The target is a DUF3757 domain-containing protein from Rouxiella aceris, possibly a single domain of it: MNKTTSFILLTVLLSPAVWAASCPSVTSVQKGCDEGDCKKISFEDENGKWAGSQSGLISRDINHFLQATRVKMYGGEGINCTYKTQGDGRVNISFLGKEDKLYSFKLSDKWLDQQDDIAICTATSHTHCSFEPKIAE

The starting binder is a nanobody: QVQLVESGGGLVQPGGSLRLSCVDSRSIFIIDFMNWYRQAPGKERELVAALDGLGRTYYADSVKGRFTISRDNAKNTVYLQMRDLKPEDTAVYYCNLRSLVEPWLNPWGQGTQVTVSS

In silico complex, binder last:
């Protein structure tokens, strides 16, 4: 009866690891700096497109990840990743994804719900705040 | 401080058109959602349309194909073009901003009345 189990192998094609995402590395954010002083940032990684800008003291030196924020909105959700630059400088990078559509997100258990449909994940490592993007219907 | 001002409402016959405007005094572009809501007397406020900083859109099923949201960044203005208006579109229309960077800032405009009657 060993030969009848071969039909189960078709389910291996559903790998969930491809859909797991996190905030970009500092290196990825750095390579997305514009030609000038890095006021604007855009790039694409394995999870899709990202775009954002700096506030406070503008610097090409992006120091470290601070936190991720999920905001619920009608029709979809947004993910923002915050990094420290220099002084009071901050970079905020938003997930745009692979499709020209609104997204929703399944958040890992590292995220903490806040008021006003906000969730926050604070960590030293950008990979701690993982999520799964889904196209909102 | 962010201030949103709606305009362009009025009285129109069924099948008519109106264009609403919402002026946003900010210049922050990335993933700020500009939303149009409406509220008829005695009813809950409902989302009509949404536009993000990249031009991605969402529409309520009741207005799909009739309403179009758009943005003019040079004027810091978001528009709601309404065509084929029906009596059930009668409401006060509000614009609203939702920021990913400062999501606790959730400003609303004062509203503009749209009345569709024969």
């Amino acid at each position: 009866m060993n030969k009848t189990t071969s039909f189960i192998l078709l389910t291996v094609l559903l790998s969930p690891a491809v859909w797991a995402a996190s905030c970009p590395s500092v290196t990825s954010v750095q390579k997305g700096c514009d030609e000038g002083d890095c006021k604007k940032i855009s790039f694409e990684d394995e999870n899709g497109k990202w775009a954002g800008s700096q506030s406070g003291l503008i610097s090409r030196d992006i120091n470290h990840f601070l936190q991720a924020t999920r905001v619920k909105m009608y029709g979809g959700e947004g993910i923002n990743c915050t990094y420290k630059t220099q002084g009071d400088g901050r970079v905020n990078i938003s997930f745009l994804g692979k499709e020209d559509k609104l997204y929703s997100f399944k958040l890992s258990d590292k995220w903490l719900d806040q008021q006003d449909d906000i969730a926050i994940c604070t960590a030293t490592s950008h990979t701690h705040c993982s999520f799964e993007p889904k196209i909102a219907e | 401080q962010v201030q949103l001002v709606e305009s362009g409402g009025g009285l129109v016959q069924p099948g008519g058109s109106l264009r609403l405007s919402c002026v946003d005094s900010r210049s922050i572009f990335i993933i700020d959602f500009m939303n149009w809501y409406r509220q008829a007397p005695g009813k809950e406020r409902e989302l009509v349309a949404a536009l993000d900083g990249l031009g991605r859109t969402y529409y309520a099923d009741s207005v799909k194909g009739r309403f179009t949201i758009s943005r003019d960044n040079a004027k810091n203005t978001v528009y709601l073009q309404m065509r084929d208006l029906k009596p059930e579109d009668t409401a006060v229309y509000y614009c609203n901003l939702r920021s990913l960077v400062e999501p606790w800032l959730n400003p609303w405009g004062q509203g503009t009345q749209v009345t569709v009657s024969s």

The site is a face of target strands, including Ala51, Val71, Met73, Asn92, Ser94, Leu96 and Ile118, bordered by loops carrying Tyr74, Asp100 and Leu102. The nanobody meets it mainly through its three binding loops, CDR1, CDR2 and CDR3. Residues are numbered sequentially along each chain, not by an antibody scheme. Every structure and binding outcome here comes from computational prediction, not measurement.

The starting design is the first incumbent. What does W104Y, in CDR3, do to it?

Result: The mutation is predicted to be harmless, with no real gain, so the incumbent stays. The binder's Trp104 only grazes target Ile118, whereas tyrosine rests against it. That closer fit makes no evident difference.

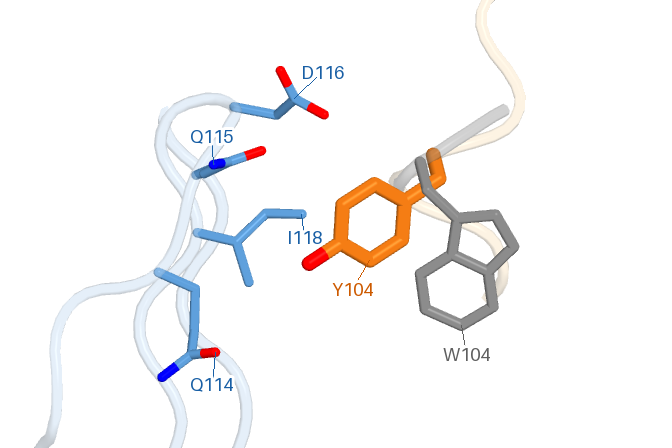
W104Y near target Asp116 and Ile118, with the old side chain in gray, the new one in orange and target residues in blue. These views use one predicted model apiece and draw its polar contacts as dashes; the text follows the consensus of the predictions, so the two can differ.

How does a candidate with I31N, in CDR1, fare?

Result: It is predicted to be helpful and becomes the incumbent. The binder's Ile31 lies against target Ser94 and Leu96, while asparagine hydrogen-bonds to Ser94. The two side chains are similar in size, so the gain probably comes from giving the serine hydroxyl a polar partner.

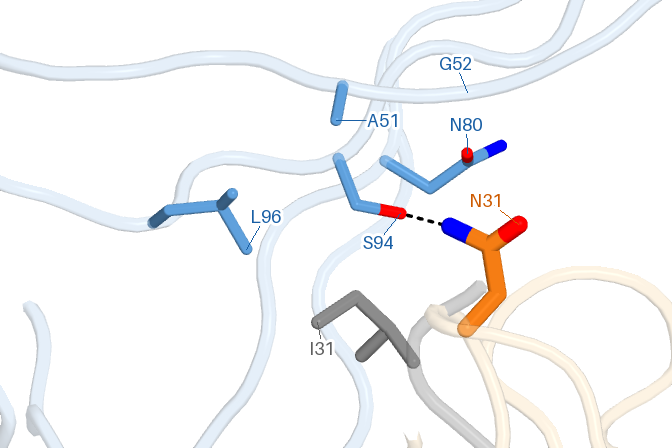
I31N with target Ala51, Ser94 and Leu96.

What happens when N31H in CDR1 joins R98L and P103I in CDR3?

Result: The trio is predicted to be very harmful and is dropped. In the incumbent, binder Asn31 bonds to target Ser94, binder Arg98 leans on target Met73, and binder Pro103 covers target Val71 and Ile118. The candidate cannot be placed reliably on the target. Losing the asparagine's geometry or the proline's rigidity could matter, but the effects cannot be separated.

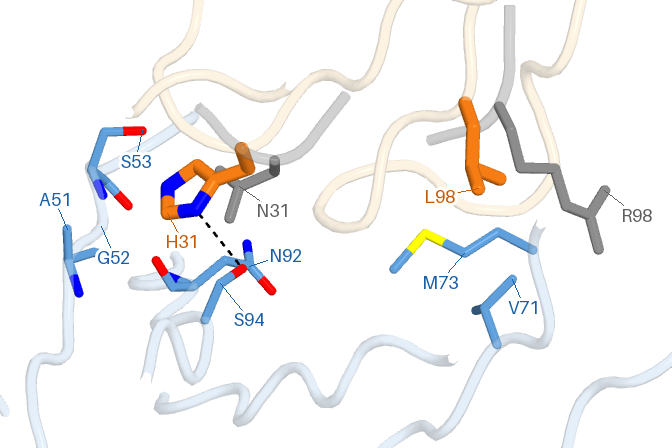
N31H and R98L with target Val71, Met73 and Ser94.

What about N31I, L54A and V101L, one in each loop?

Result: This candidate is predicted to be harmful, and the incumbent stands. The binder shifts on the target. Its restored Ile31 forms no lasting contact, giving up the bond to target Ser94. Binder Ala54 merely brushes target Leu96, which the longer leucine covered. At binder position 101, leucine meets target Gln67, Thr82 and Arg90, where valine met Asn92. Binder Arg56 also loses its hold on target Asp100 and the Leu96 backbone, so the cost seems spread across the interface.

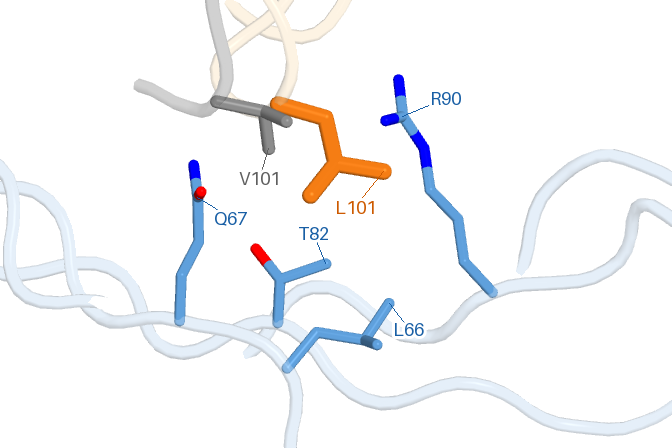
V101L with target Gln67, Thr82 and Arg90, the old binder laid onto the new pose.

What does W104Y do now, with Asn31 in the binder?

Result: Again it is predicted to be harmless, and it is not kept. Tyrosine sits more closely against target Ile118 than tryptophan does, but this contact alone appears to count for little.

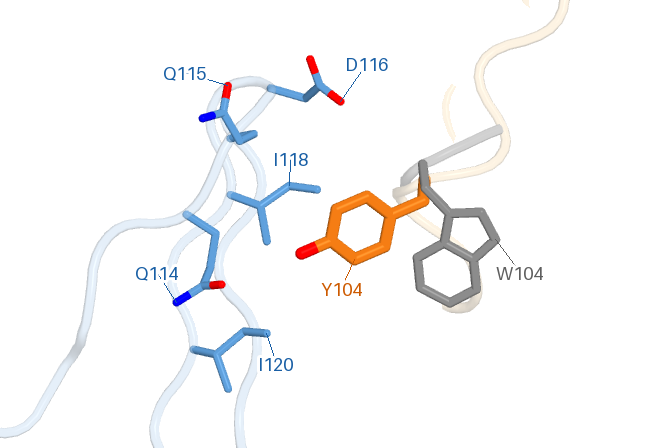
W104Y with target Asp116, Ile118 and Ile120.

How does A50M, in CDR2, compare with the incumbent?

Result: The prediction is neutral, leaving the incumbent in place. The binder's Ala50 makes no consistent contact, while the longer methionine reaches target Leu102. These nonpolar side chains suit each other, yet the added contact brings no clear benefit.

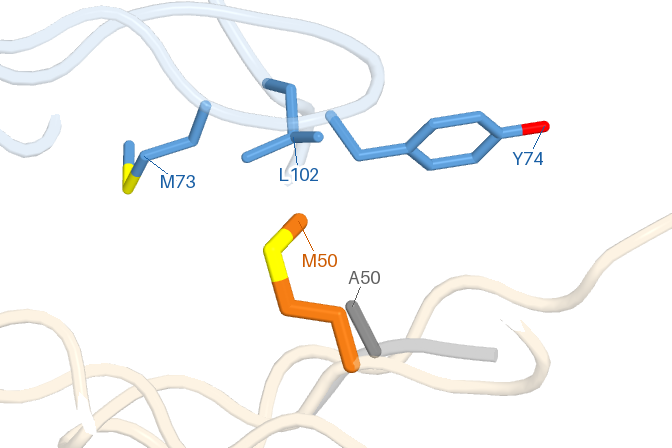
A50M with target Met73, Tyr74 and Leu102.

What follows from R98K, S99L and L100E, consecutive mutations in CDR3?

Result: Together they are predicted to be severely harmful and are discarded. No dependable binding arrangement emerges. In the incumbent, binder Arg98 touches target Met73, binder Ser99 skims target Val71, and binder Leu100 nestles among target Val71, Met73 and Gly78. A charged glutamate in that nonpolar patch is a plausible cause, though it is not tested alone.

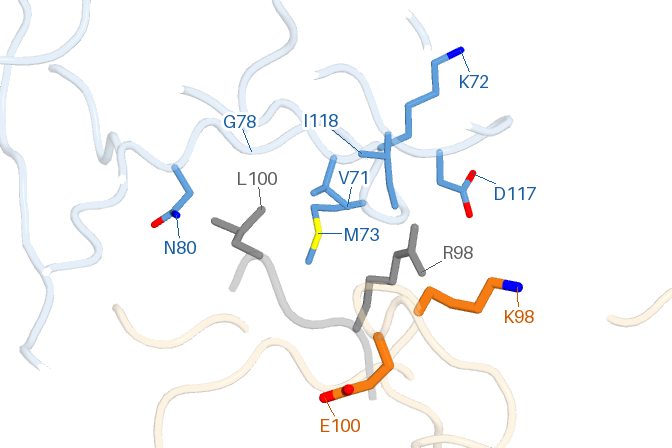
L100E and R98K with target Val71, Met73 and Gly78, the candidate laid onto the incumbent's pose.

How does the binder respond to Y58L in CDR2 with L100W and P103N in CDR3?

Result: The set is predicted to be strongly harmful, so nothing is carried forward. The candidate's position on the target is uncertain. The mutations alter binder Tyr58, against target Tyr74 and Leu102, along with binder Leu100 and Pro103, which share target Val71. Tryptophan may be too bulky, and asparagine offers neither proline's stiffness nor its nonpolar surface.

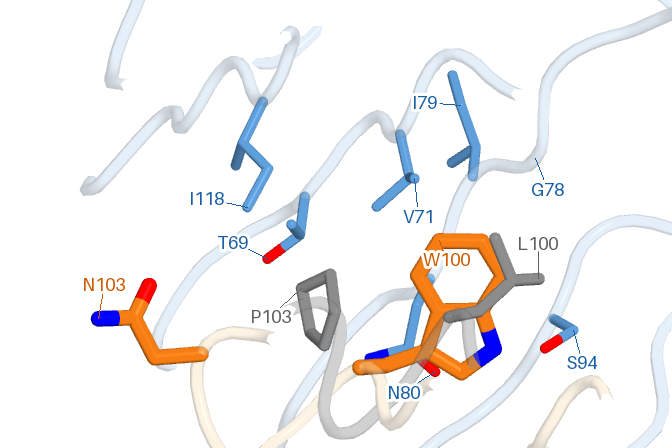
L100W and P103N with target Val71, Gly78 and Ile118.

What is the effect of F29S and I30Q in CDR1, together with W104Y?

Result: The combination is predicted to be helpful, and all three mutations enter the incumbent. The binder's Ile30 only brushes target Ala51 and Leu96, whereas the longer, polar glutamine lies along target Lys40 and Gly52. Binder Asn31 gains a hydrogen bond to the target's Asn92 backbone, and binder Asp52 and Leu54 gain contact with target Leu96 and Ala51, respectively, although binder Leu100 leaves target Met73. Binder position 29 has no regular contact before or after, and 104 still just grazes target Ile118. Since W104Y alone is neutral, the CDR1 pair is the likelier source of the gain.

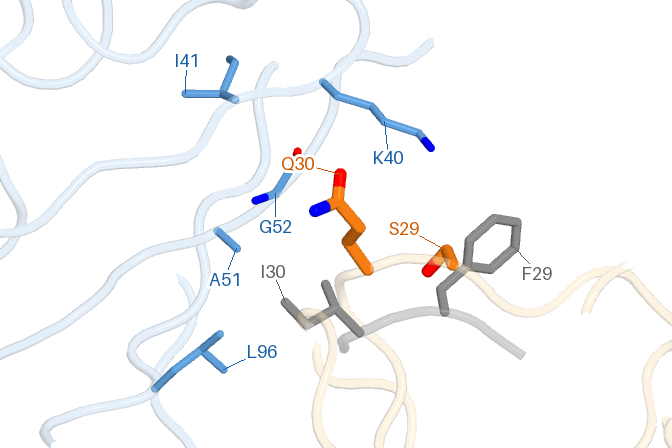
I30Q and F29S with target Lys40, Ala51 and Gly52.

What do R56F in CDR2 and L100N in CDR3 do?

Result: The pair is predicted to be very harmful and is rejected. The model finds no convincing placement. The incumbent's Arg56 hydrogen-bonds to the backbone of target Leu96, Gly97 and Glu99, which a phenylalanine side chain cannot do. Asparagine, meanwhile, puts a polar group where binder Leu100 meets target Val71 and Gly78. Either loss could be responsible.

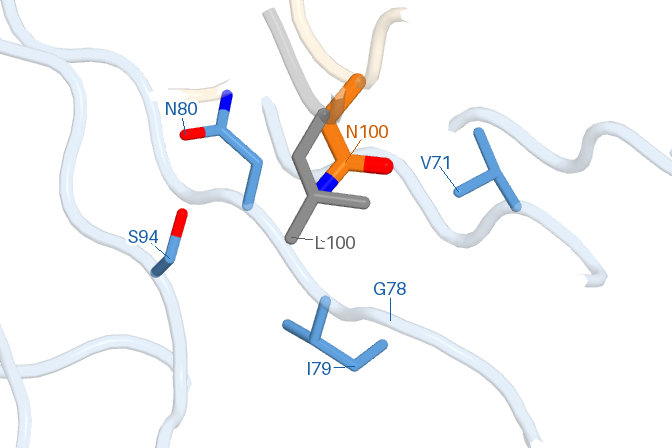
L100N with target Val71, Gly78 and Asn80.

How does a candidate carrying F33L in CDR1, with A50M and Y59H in CDR2, perform?

Result: These mutations are predicted to be helpful, making it the new incumbent. Binder Leu33 keeps phenylalanine's contact with target Met73 but not with Leu96. Binder Met50 reaches target Leu102, unlike alanine, and binder His59 lightly touches target Asp100, where tyrosine had no stable contact. Elsewhere, binder Gln30 bonds to the target's Ile41 backbone, while framework Leu47 meets target Leu102 and framework Lys64 forms a salt bridge with target Asp100. Binder Arg56 and Leu100 lose some packing. A50M alone was neutral, so the benefit may come from its companions or from the combination.

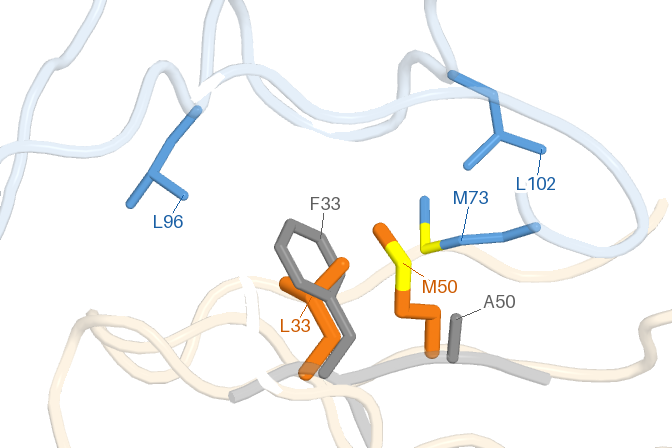
F33L and A50M with target Met73, Leu96 and Leu102.

What comes of Q30I and N31R in CDR1, plus H59Y in CDR2?

Result: They are predicted to be highly harmful, and the incumbent remains. The candidate has no trustworthy docked position. In the incumbent, binder Gln30 bonds to the backbone of target Ile41 and Gly52, and binder Asn31 to target Ser53, Ser94 and the Asn92 backbone. Isoleucine's side chain cannot hydrogen-bond, and arginine is probably too long to stand in for asparagine. Binder His59, with only a glancing contact to target Asp100, seems a less likely cause.

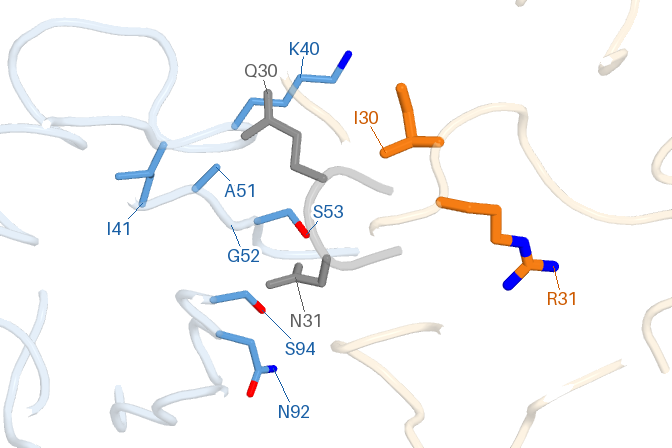
N31R and Q30I with target Ile41, Gly52, Ser53 and Ser94, the candidate laid onto the incumbent's pose.

What changes with L54F in CDR2 and R98H and L100M in CDR3?

Result: Overall the set is predicted to be harmless, and it is not adopted. The binder takes a different pose. Its position 54 moves from target Lys49, Ala51 and Leu96 to Lys72, Met73 and Tyr74. Binder His98 bonds to target Asn80 and Ser94, whereas arginine engaged Met73 and the Lys72 backbone. Binder Met100 spreads over target Val71, Met73 and Gly78 through Asn80, while leucine touched Gly78 and Ser94. The tie therefore says little about these side chains in the incumbent's pose.

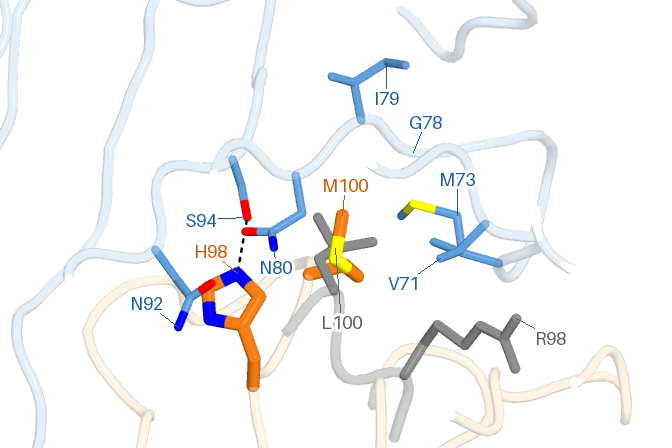
L100M and R98H with target Val71, Met73, Asn80 and Ser94.

How do N31A, L54I and Y104W, one per loop, affect the design?

Result: A very harmful effect is predicted, and the candidate is set aside. Binder Ala31 has none of asparagine's hydrogen bonds, and neighboring Gln30 loses its bonds to the target's Ile41 and Gly52 backbone. Binder Ile54 retains target Ala51 and Leu96 but not Lys49. Binder Trp104 only skims target Ile118, where tyrosine rested on Asp116 and Ile118. The loss of CDR1's polar network is the likeliest explanation, suggesting that Asn31 also steadies its neighbor.

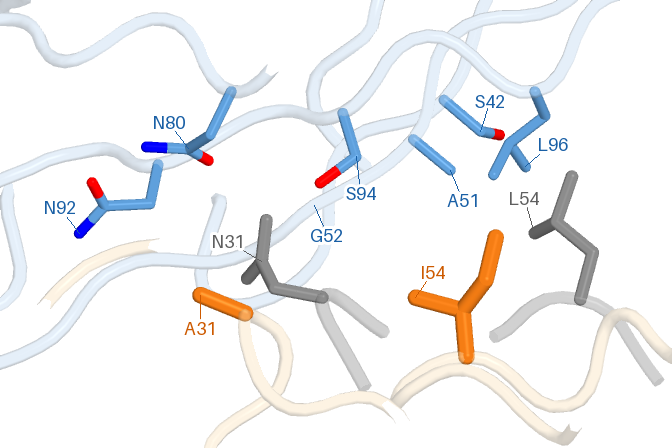
N31A and L54I with target Ala51, Asn92, Ser94 and Leu96.

What about N31Y in CDR1 with T57D in CDR2?

Result: This pair is predicted to be severely harmful and is not kept. The complex cannot be modelled with confidence. Tyrosine is probably too large for binder Asn31's place among target Ser53, Asn92 and Ser94. Binder Thr57 just reaches target Asp100, so an aspartate there might add charge repulsion.

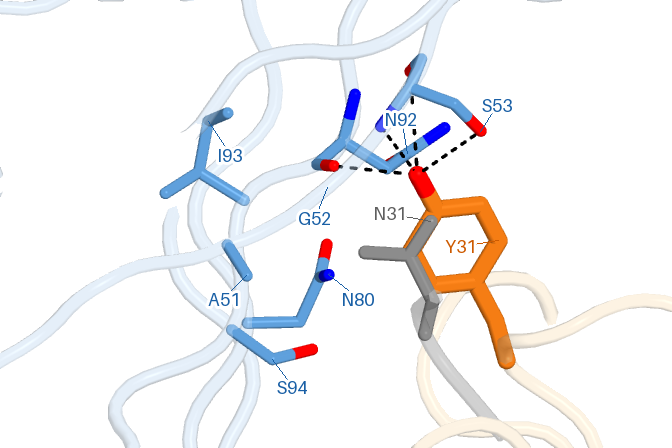
N31Y with target Ser53, Asn92 and Ser94.

What is the effect of R98M and Y104R, both in CDR3?

Result: The pair is predicted to be helpful and joins the incumbent. Binder Met98 gives up arginine's bond to the target's Lys72 backbone but contacts Val71 as well as Met73. Binder Arg104 keeps tyrosine's contact with target Ile118 while losing that with Asp116. An uncharged, flexible chain plausibly suits the nonpolar patch, although neither mutation is tested separately.

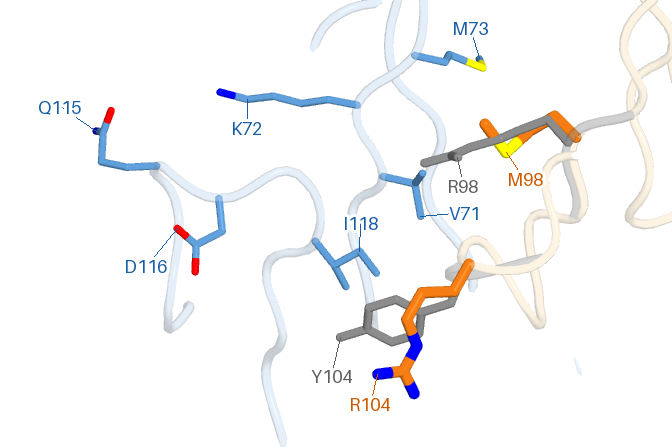
R98M and Y104R with target Val71, Met73, Asp116 and Ile118.

This candidate is the best overall, with a confidently modelled interface and a large predicted improvement on the start. It carries F29S, I30Q, I31N, F33L, A50M, Y59H, R98M and W104R: QVQLVESGGGLVQPGGSLRLSCVDSRSISQNDLMNWYRQAPGKERELVAMLDGLGRTYHADSVKGRFTISRDNAKNTVYLQMRDLKPEDTAVYYCNLMSLVEPRLNPWGQGTQVTVSS

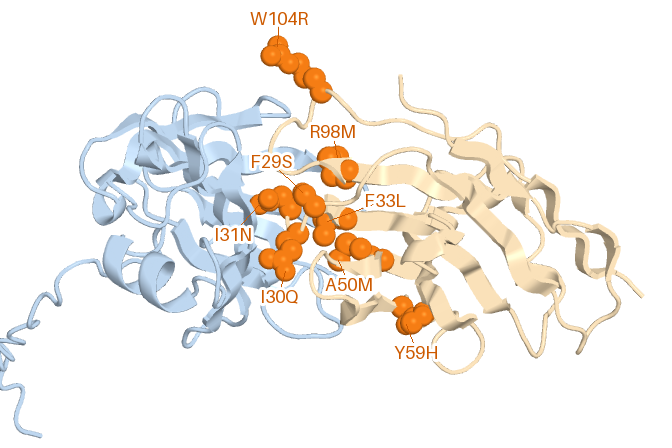
The final complex, with the target in pale blue, the binder in pale orange and side chains that differ from the start as orange spheres.

The predictions favor a binder that brings polar amides to the target's strands: Gln30 for the Ile41 and Gly52 backbone, and Asn31 for Ser53, Asn92 and Ser94. Asn31 has the firmest support, since it helps on its own and every candidate replacing it fares worse.

They also favor moderately sized nonpolar side chains on the target's greasy patches: binder Leu33, Met98 and Pro103 around target Val71, Met73 and Ile118, binder Leu100 beside target Gly78, and binder Leu54 on target Ala51 and Leu96. At the target's loops, the favored design uses Leu47, Met50 and Tyr58 against target Leu102, Arg56 for backbone hydrogen bonds, Lys64 opposite target Asp100, and framework Tyr37, Arg45 and Trp108 around target Tyr74. Binder position 104 appears tolerant.

The predictions argue against large or nonpolar replacements at binder position 31, against charged, polar or very bulky residues at 100, and against giving up Gln30, Arg56 or Pro103. Most of these cautions come from combined mutations, so they are less certain for any single position.